User: The target is UPF0235 protein KGY41_05715 from Desulfovermiculus.

Target sequence: MYKADQCIQPQSQGCQIRIWVQPGAKKTELAGLYQGCIKVRLKAPPVDNKANRELVAFLAHTLGLKPRHIRLTSGQNSRKKIFHIQMDAQPDVSSLRRALCP

Starting antibody Fv, numbered sequentially along each chain (H: heavy, L: light; target residues take no prefix): VH: EVQLVESGPALVKPTQTLTLTCSFSGFSLSTLGVEVSWIRQPPGKALEWLALIYNTVQGTYITYSSSLKTRLTISKDTSKSQVVLTMTNMDPVDTATYYCARELYDPYTDDDYFDLWGRGTLVTVSS VL: QPVLTQPPSASGTPGQRVTISCSGSSSNIGANAVSWYQQVPGTAPKLLIYGNDKRSSGVPDRFSGSKSATSASLAISGLQSEDEADYYCAAIDDSLDDVIVFGGGTKLTVL

Predicted structure:
């Protein structure tokens, strides 16, 4: 069983988060943990960059950030995606966990 | 009622530090997507954005005007519904009306705009 | 020099249509949404348009906004005497560490 702290790892100027995408959903929503990732059901179809843009907007909304602070670093064409969340302060993993794993 | 009110000195001498307070009501910076900015306008001249501040789940985010960032400090007190701007080494060219404004940002549409402005406060810098 | 370029003045007679341009670059208007503000002399600015073409609450539908490539436009149809004001465009500029930039302003005179 994966823990939320396996999905969120602090870095020097932010943190890394691991996302598992389930595309084609009726609404975009957090869906718990799956295989060491935060699972997100995504409304957009799994084609090109549309799904990635919707996911970035959803994460920005959830975290109170702007999309430019959320950078896809791995998995552009994969269900398993890795993002860097840019932050100027030392990251507080507990706050991210509460927002992403309610 | 939703409003913002600027306060601070009307007169500052060159080299002094200006401290301005934006007191607001009817909204909270704890609401994600709600921001407060400072904008100034020298008499008869254009608007110039200075700084913004808002909350994330990680805490406070701040951005400054690139040309003025070494002179500016912005902070907030969410419990008092206040935002404070400090500007160092004031010069007569900094004479302006200073506004605080609520900024709304929607990450789905990428809309970013100042929907509510304070009345402004004139700060004169003279020797 | 403001990052966004507006004509310094514009004029029209009541009932006419006036357009105010706002020219930017790929890092500001080309990448980010434009907002427009009206400032009646002696007062604070007031939001007219956000998201390129969306009217703020209470703004008459004779005000409209548009954007094409790196330029934005504010149009005022059915010009009225109370439209005499300064008009500013604004956008985020990605190249300036995501700072907000204003146009230089356009003084609209109603003749």
């Amino acid at each position: 069983m994966y823990k939320a702290d396996q999905c969120i790892q602090p870095q020097s100027q932010g943190c890394q988060i691991r996302i598992w995408v389930q595309p084609g959903a009726k609404k975009t929503e957090l869906a718990g943990l799956y295989q060491g990732c935060i699972k997100v059901r995504l409304k957009a179809p799994p084609v090109d960059n549309k799904a990635n843009r919707e996911l970035v907007a959803f994460l920005a909304h959830t975290l109170g950030l702007k999309p430019r602070h959320i950078r896809l670093t791995s998995g552009q064409n994969s269900r398993k995606k890795i993002f860097h969340i840019q932050m100027d302060a030392q990251p507080d993993v507990s706050s991210l966990r509460r927002a992403l794993c309610p | 009622e939703v409003q913002l009110v600027e306060s601070g000195p009307a007169l500052v001498k060159p080299t002094q530090t200006l401290t301005l307070t934006c007191s607001f009501s009817g909204f909270s910076l704890s609401t994600l997507g709600v921001e407060v900015s400072w904008i100034r306008q020298p008499p008869g001249k254009a608007l110039e954005w200075l700084a913004l501040i808002y909350n994330t789940v990680q805490g406070t985010y701040i951005t400054y005007s690139s040309s003025l960032k070494t002179r500016l400090t912005i902070s907030k007190d969410t419990s008092k519904s206040q935002v404070v701007l400090t500007m160092t080494n004031m010069d007569p060219v900094d004479t302006a009306t200073y506004y605080c404004a609520r900024e709304l940002y929607d990450p789905y549409t990428d809309d970013d705009y100042f929907d509510l402005w304070g009345r402004g406060t004139l700060v004169t810098v003279s020797s | 020099q403001p990052v966004l370029t507006q004509p310094p003045s514009a004029s029209g007679t009541p009932g006419q249509r006036v357009t105010i341009s706002c020219s930017g670059s790929s890092s500001n208007i080309g990448a980010n949404a434009v907002s427009w503000y009206q400032q009646v002399p002696g007062t604070a600015p007031k939001l007219l348009i956000y998201g390129n073409d969306k009217r703020s609450s209470g703004v008459p539908d004779r005000f409209s906004g548009s954007k094409s490539a790196t330029s934005a436009s504010l149009a005022i149809s059915g010009l009225q005497s109370e439209d005499e004001a300064d008009y500013y465009c604004a956008a985020i500029d990605d190249s300036l560490d995501d700072v907000i930039v204003f146009g230089g302003g356009t003084k609209l005179t109603v003749l």

The structures and the effect of each mutation are inferred from predictions, not measured.

What does H:P107V do?

Advisor: It is predicted to be very damaging. H:Pro107, in CDR-H3, rests against Ala60, His61 and Pro67, whereas the valine variant has no reliable bound structure. Proline's ring may both fit this helical surface and hold the loop in shape.

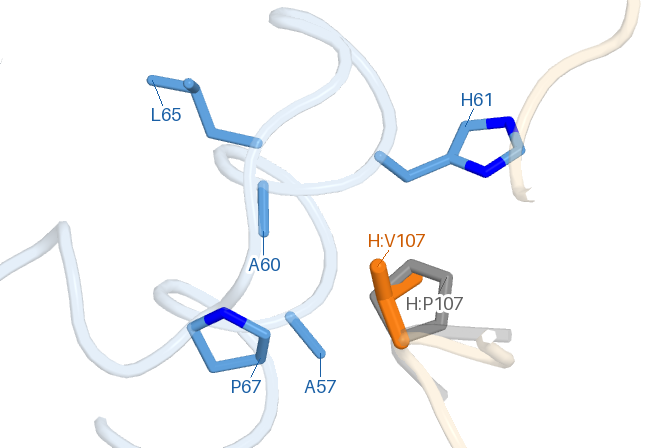
H:P107V near Ala60, His61 and Pro67, with the old side chain gray, the new one orange and target residues blue. These views use one predicted model apiece and draw its polar contacts as dashes; the discussion ignores those that don't recur across predictions.

User: What about H:G33R, in CDR-H1?

Advisor: This variant is predicted to bind more tightly. Glycine makes no consistent contact, while arginine lies against His61 and hydrogen-bonds to its backbone, probably adding an anchor near the end of that helix. It becomes the parent sequence, on which further mutations are made and compared.

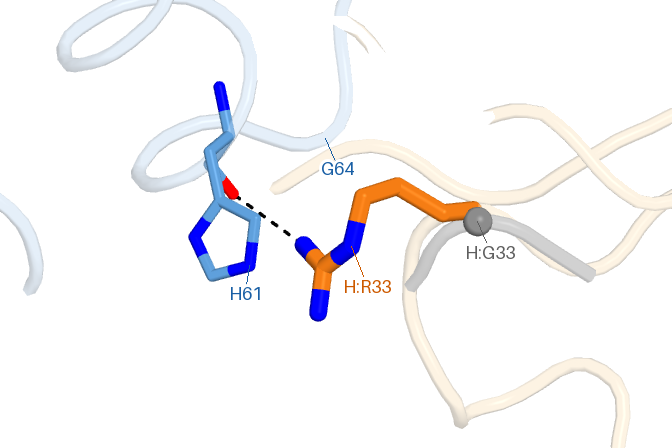
H:G33R with target His61 and Gly64.

User: How does H:D112W fare?

Advisor: It comes out behind in the prediction. H:Asp112 in CDR-H3 forms a salt bridge with Lys66. Tryptophan cannot pair with that charge and finds no lasting contact in exchange.

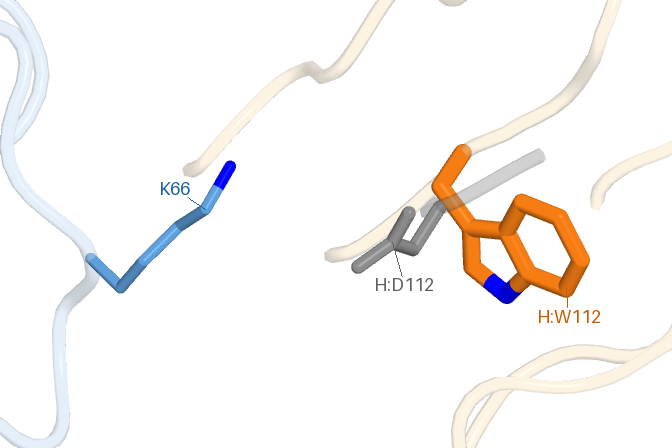
H:D112W beside target Lys66.

User: And H:Y54S?

Advisor: The mutation is predicted to weaken binding. The ring of H:Tyr54, in CDR-H2, lies against Lys66. Serine loses that contact, presumably because it is too short to reach.

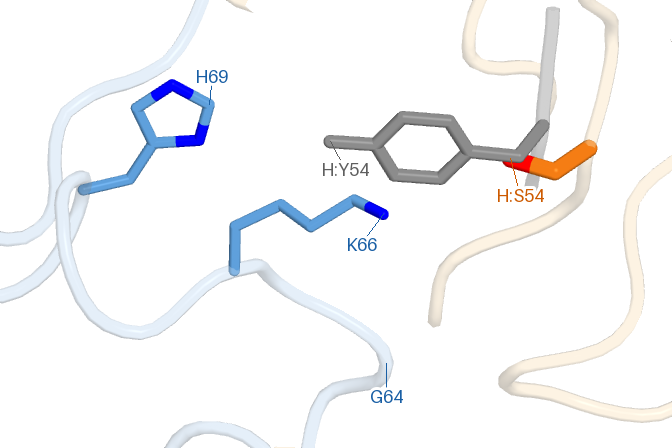
H:Y54S with target Gly64, Lys66 and His69.

User: What happens with H:R33D?

Advisor: Predicted binding is much weaker, and the model cannot place the antibody with confidence. Aspartate is short and acidic, so it is unlikely to reproduce arginine's hydrogen bond to the His61 backbone.

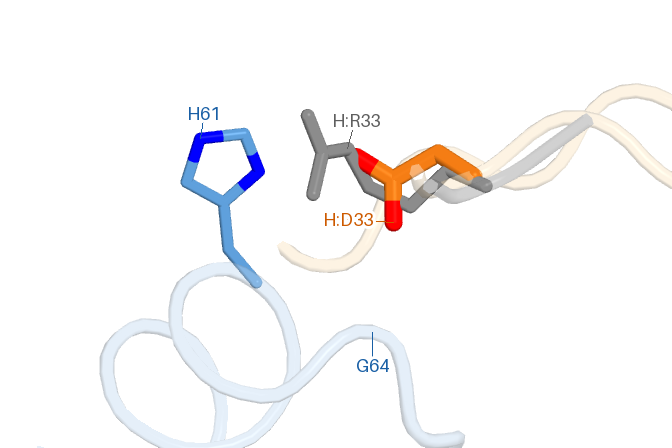
H:R33D near target His61 and Gly64.

User: What does L:I92Q do in CDR-L3?

Advisor: It is predicted to be tolerated, with little change. Isoleucine has no regular partner on the target, and glutamine only grazes Lys66 and Arg68, so the position looks peripheral. The parent sequence keeps isoleucine.

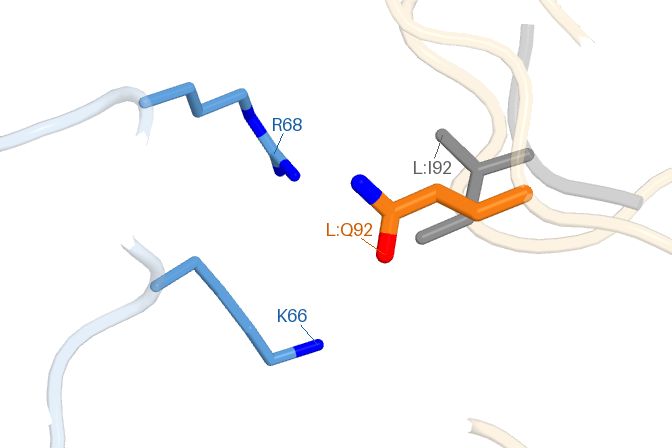
L:I92Q with target Lys66 and Arg68.

User: How about H:R33W?

Advisor: This variant falls far behind in the prediction. Arginine's contacts with His61 give way to an uncertain binding arrangement. Size alone seems insufficient, perhaps because a rigid ring cannot follow arginine's path.

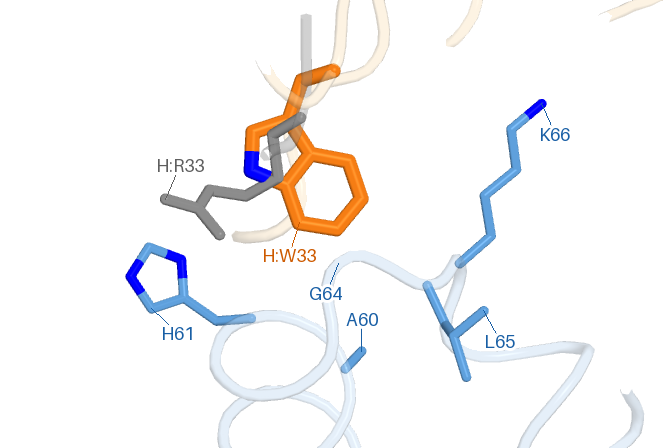
H:R33W among target Ala60, His61, Gly64 and Lys66.

User: And H:R33K?

Advisor: It is predicted to bind much more weakly. Lysine still touches and hydrogen-bonds to His61, but arginine's bond to the backbone is missing. Arginine's flat, multi-donor guanidinium group may matter more than its charge, though the contacts hardly explain so large a drop.

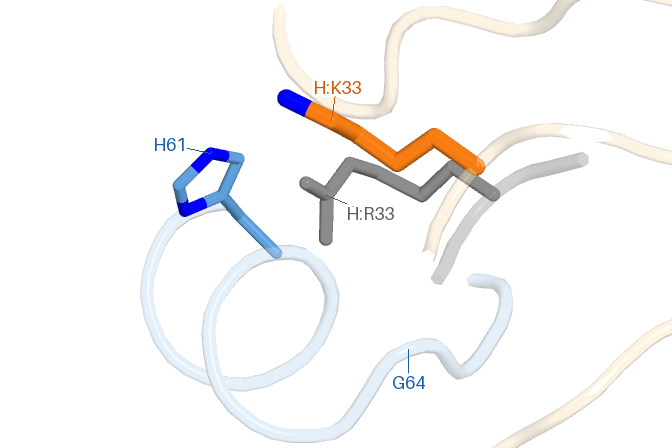
H:R33K beside target His61 and Gly64.

User: What is the effect of H:R33N?

Advisor: It is predicted to weaken binding. Asparagine merely brushes Ala60, His61, Gly64 and Leu65, and probably lacks the reach for arginine's hydrogen bond. H:Arg33 stays.

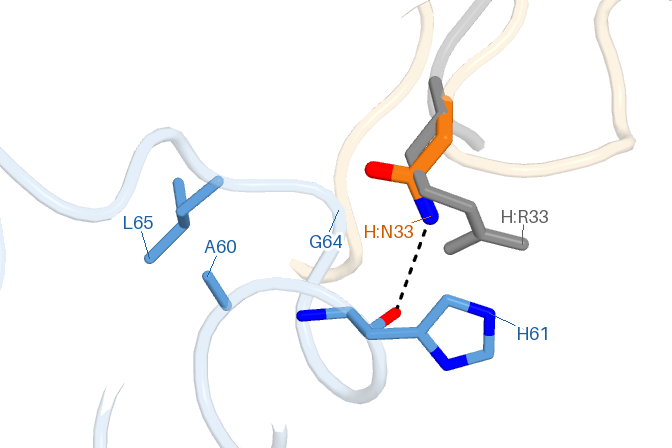
H:R33N with target Ala60, His61, Gly64 and Leu65.

User: What does H:Y108M do in CDR-H3?

Advisor: It is predicted to be advantageous. Methionine covers the same helical patch as tyrosine, formed by Ala57, Phe58 and His61, and its flexible nonpolar chain may fit more closely. Elsewhere, H:Tyr61 gains contact with Leu65 and H:Asp106 hydrogen-bonds to His61, while the salt bridge between H:Asp112 and Lys66 is lost. The benefit may therefore not be purely local. H:Met108 joins H:Arg33 in the parent sequence.

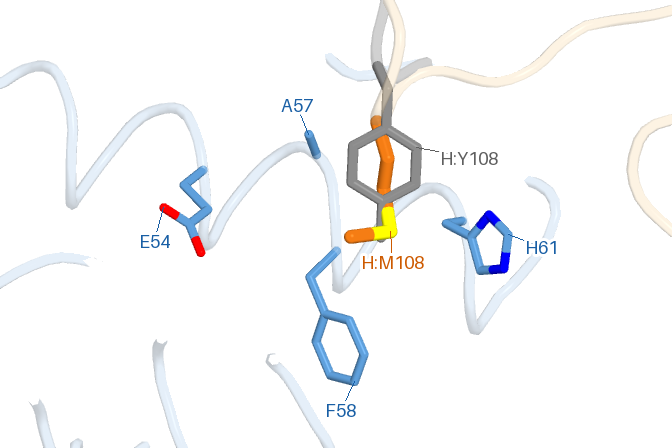
H:Y108M with target Ala57, Phe58 and His61.

User: How does H:D112Y compare?

Advisor: Predicted binding is essentially unchanged. In this parent sequence the aspartate only skims Lys66, as does tyrosine, while H:Tyr105 picks up contact with Pro67. Unlike the tryptophan mutation, this one has no salt bridge to break, which may explain the difference. The aspartate is retained.

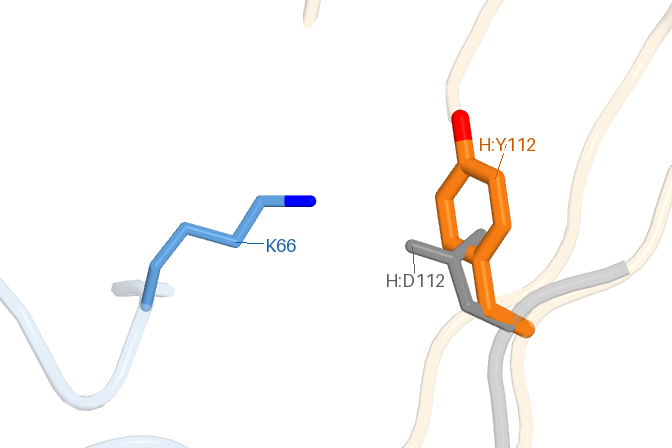
H:D112Y next to target Lys66.

User: What about the reversion H:R33G?

Advisor: It is predicted to be severely damaging. Arginine now lies against His61 and hydrogen-bonds to both its backbone and its side chain. Glycine offers no side chain to do this, and no dependable complex emerges. The design seems to have come to rely on this anchor.

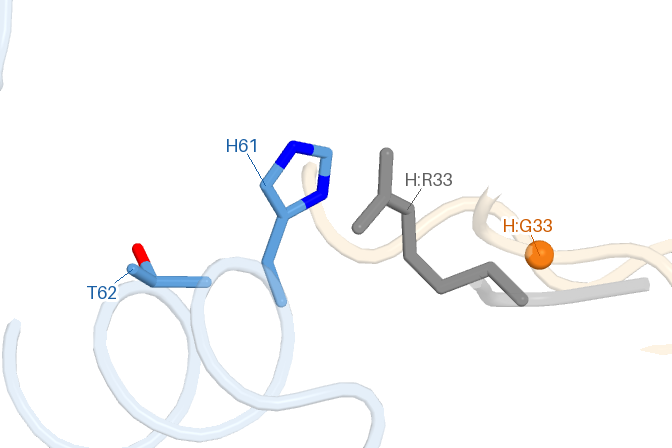
H:R33G overlaid on the parent's pose, with target His61 and Thr62.

User: And L:D98E, in CDR-L3?

Advisor: The prediction comes out about level. Both acids contact Arg68 and form a salt bridge with it. The longer glutamate also reaches Pro67 and the Arg68 backbone, and the backbone of L:Asp97 gains a hydrogen bond to Arg68. These extra contacts bring no clear benefit, so the mutation is not kept.

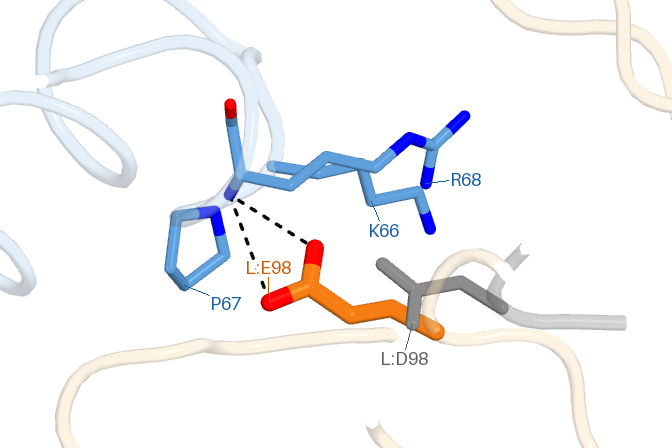
L:D98E with target Lys66, Pro67 and Arg68.

User: What happens with H:V57K?

Advisor: This variant is predicted to bind far more weakly. H:Val57 in CDR-H2 sits against Leu63, and their backbones share a hydrogen bond. With lysine, the placement on the target becomes uncertain, plausibly because a long, charged side chain suits this nonpolar spot poorly.

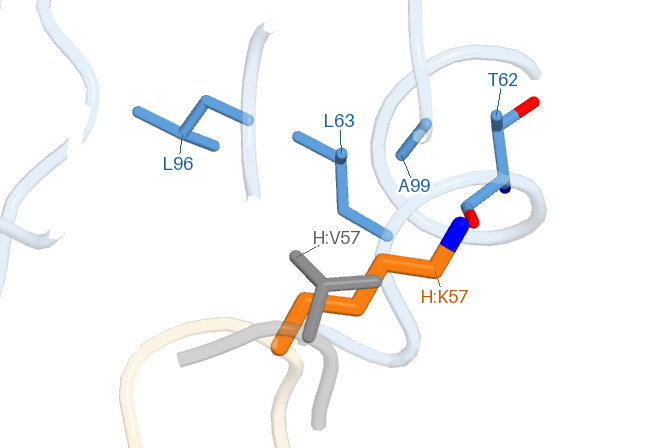
H:V57K superimposed on the parent's pose, near target Leu63, Leu96 and Ala99.

User: How does H:Y61H fare?

Advisor: It comes out behind in the prediction. H:Tyr61 in CDR-H2 leans on Leu65 and His69, whereas histidine just grazes His69. The smaller, more polar ring probably cannot span both.

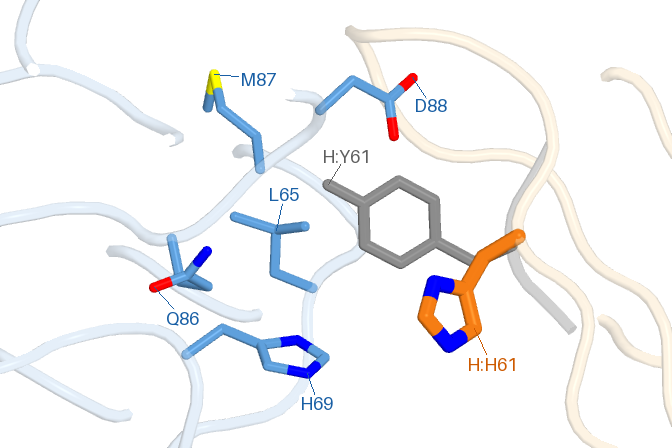
H:Y61H with target Leu65, His69 and Met87.

User: What about H:Q58K?

Advisor: It is predicted to weaken binding sharply. H:Gln58 in CDR-H2 nestles against Met87, Asp92 and Leu96 and hydrogen-bonds to the Asp92 backbone. Lysine yields no trustworthy bound structure. Despite the nearby aspartate, burying a charge between methionine and leucine is likely to be costly.

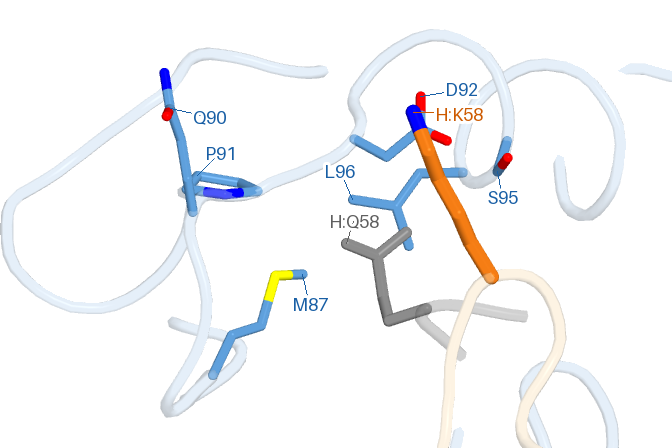
H:Q58K laid over the parent's pose, with target Met87, Asp92 and Leu96.

User: And H:Q58L?

Advisor: It is predicted to strengthen binding. Leucine keeps contact with Met87 and Leu96 and adds Leu65, Ile85 and Pro91, suggesting a hydrophobic pocket that glutamine filled less well. A hydrogen bond to the Asp92 backbone persists, now made by leucine's own backbone. Nearby, H:Val57 gains Ser95 and Leu96 and H:Tyr61 gains Met87, although H:Asp106 loses its bond to His61. The mutation is carried forward.

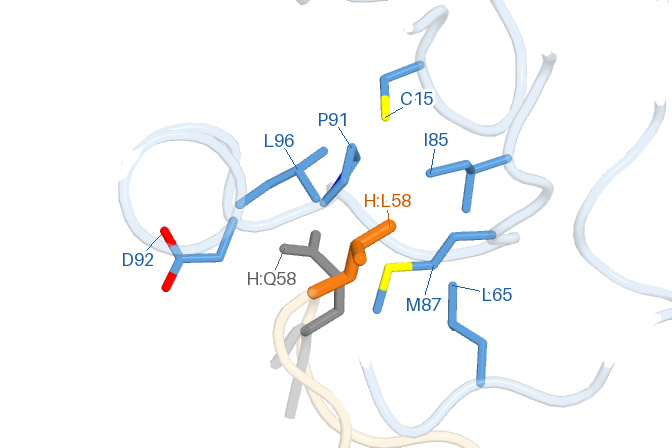
H:Q58L among target Leu65, Ile85, Met87, Pro91, Asp92 and Leu96.

User: Which design is best overall?

Advisor: The one combining H:G33R, H:Y108M and H:Q58L. It is predicted to bind much more tightly than the starting antibody, with a confidently modelled interface.

Its sequence is: VH: EVQLVESGPALVKPTQTLTLTCSFSGFSLSTLRVEVSWIRQPPGKALEWLALIYNTVLGTYITYSSSLKTRLTISKDTSKSQVVLTMTNMDPVDTATYYCARELYDPMTDDDYFDLWGRGTLVTVSS VL: QPVLTQPPSASGTPGQRVTISCSGSSSNIGANAVSWYQQVPGTAPKLLIYGNDKRSSGVPDRFSGSKSATSASLAISGLQSEDEADYYCAAIDDSLDDVIVFGGGTKLTVL

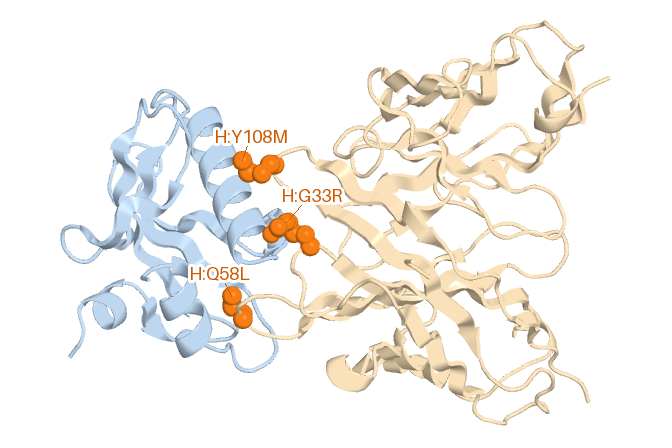
The whole final complex, with the target pale blue, the antibody pale orange and side chains that differ from the start as orange spheres.

User: What does this target want from a binder?

Advisor: The predictions favor an interface carried by the heavy chain. At the helix bearing His61, they favor H:Arg33 for hydrogen bonding, H:Pro107 for its compact ring and a flexible nonpolar residue such as H:Met108 over Ala57 and Phe58.

The nonpolar surface around Leu63, Leu65, Ile85, Met87 and Leu96 suits the aliphatic H:Val57 and H:Leu58, whose backbones supply hydrogen bonds, with the large ring of H:Tyr61 alongside.

Lys66 is met by the ring of H:Tyr54 and by salt bridges from H:Glu35, which was never varied, and H:Asp112. The latter bridge is present in the final model but comes and goes between designs. The mutations at L:Ile92 and L:Asp98 make little predicted difference.

The predictions argue against lysine at H:57 or H:58, smaller replacements for H:Tyr54 or H:Tyr61, valine at H:107 and tryptophan at H:112. They also disfavor every tested substitute for H:Arg33, even one that keeps its positive charge.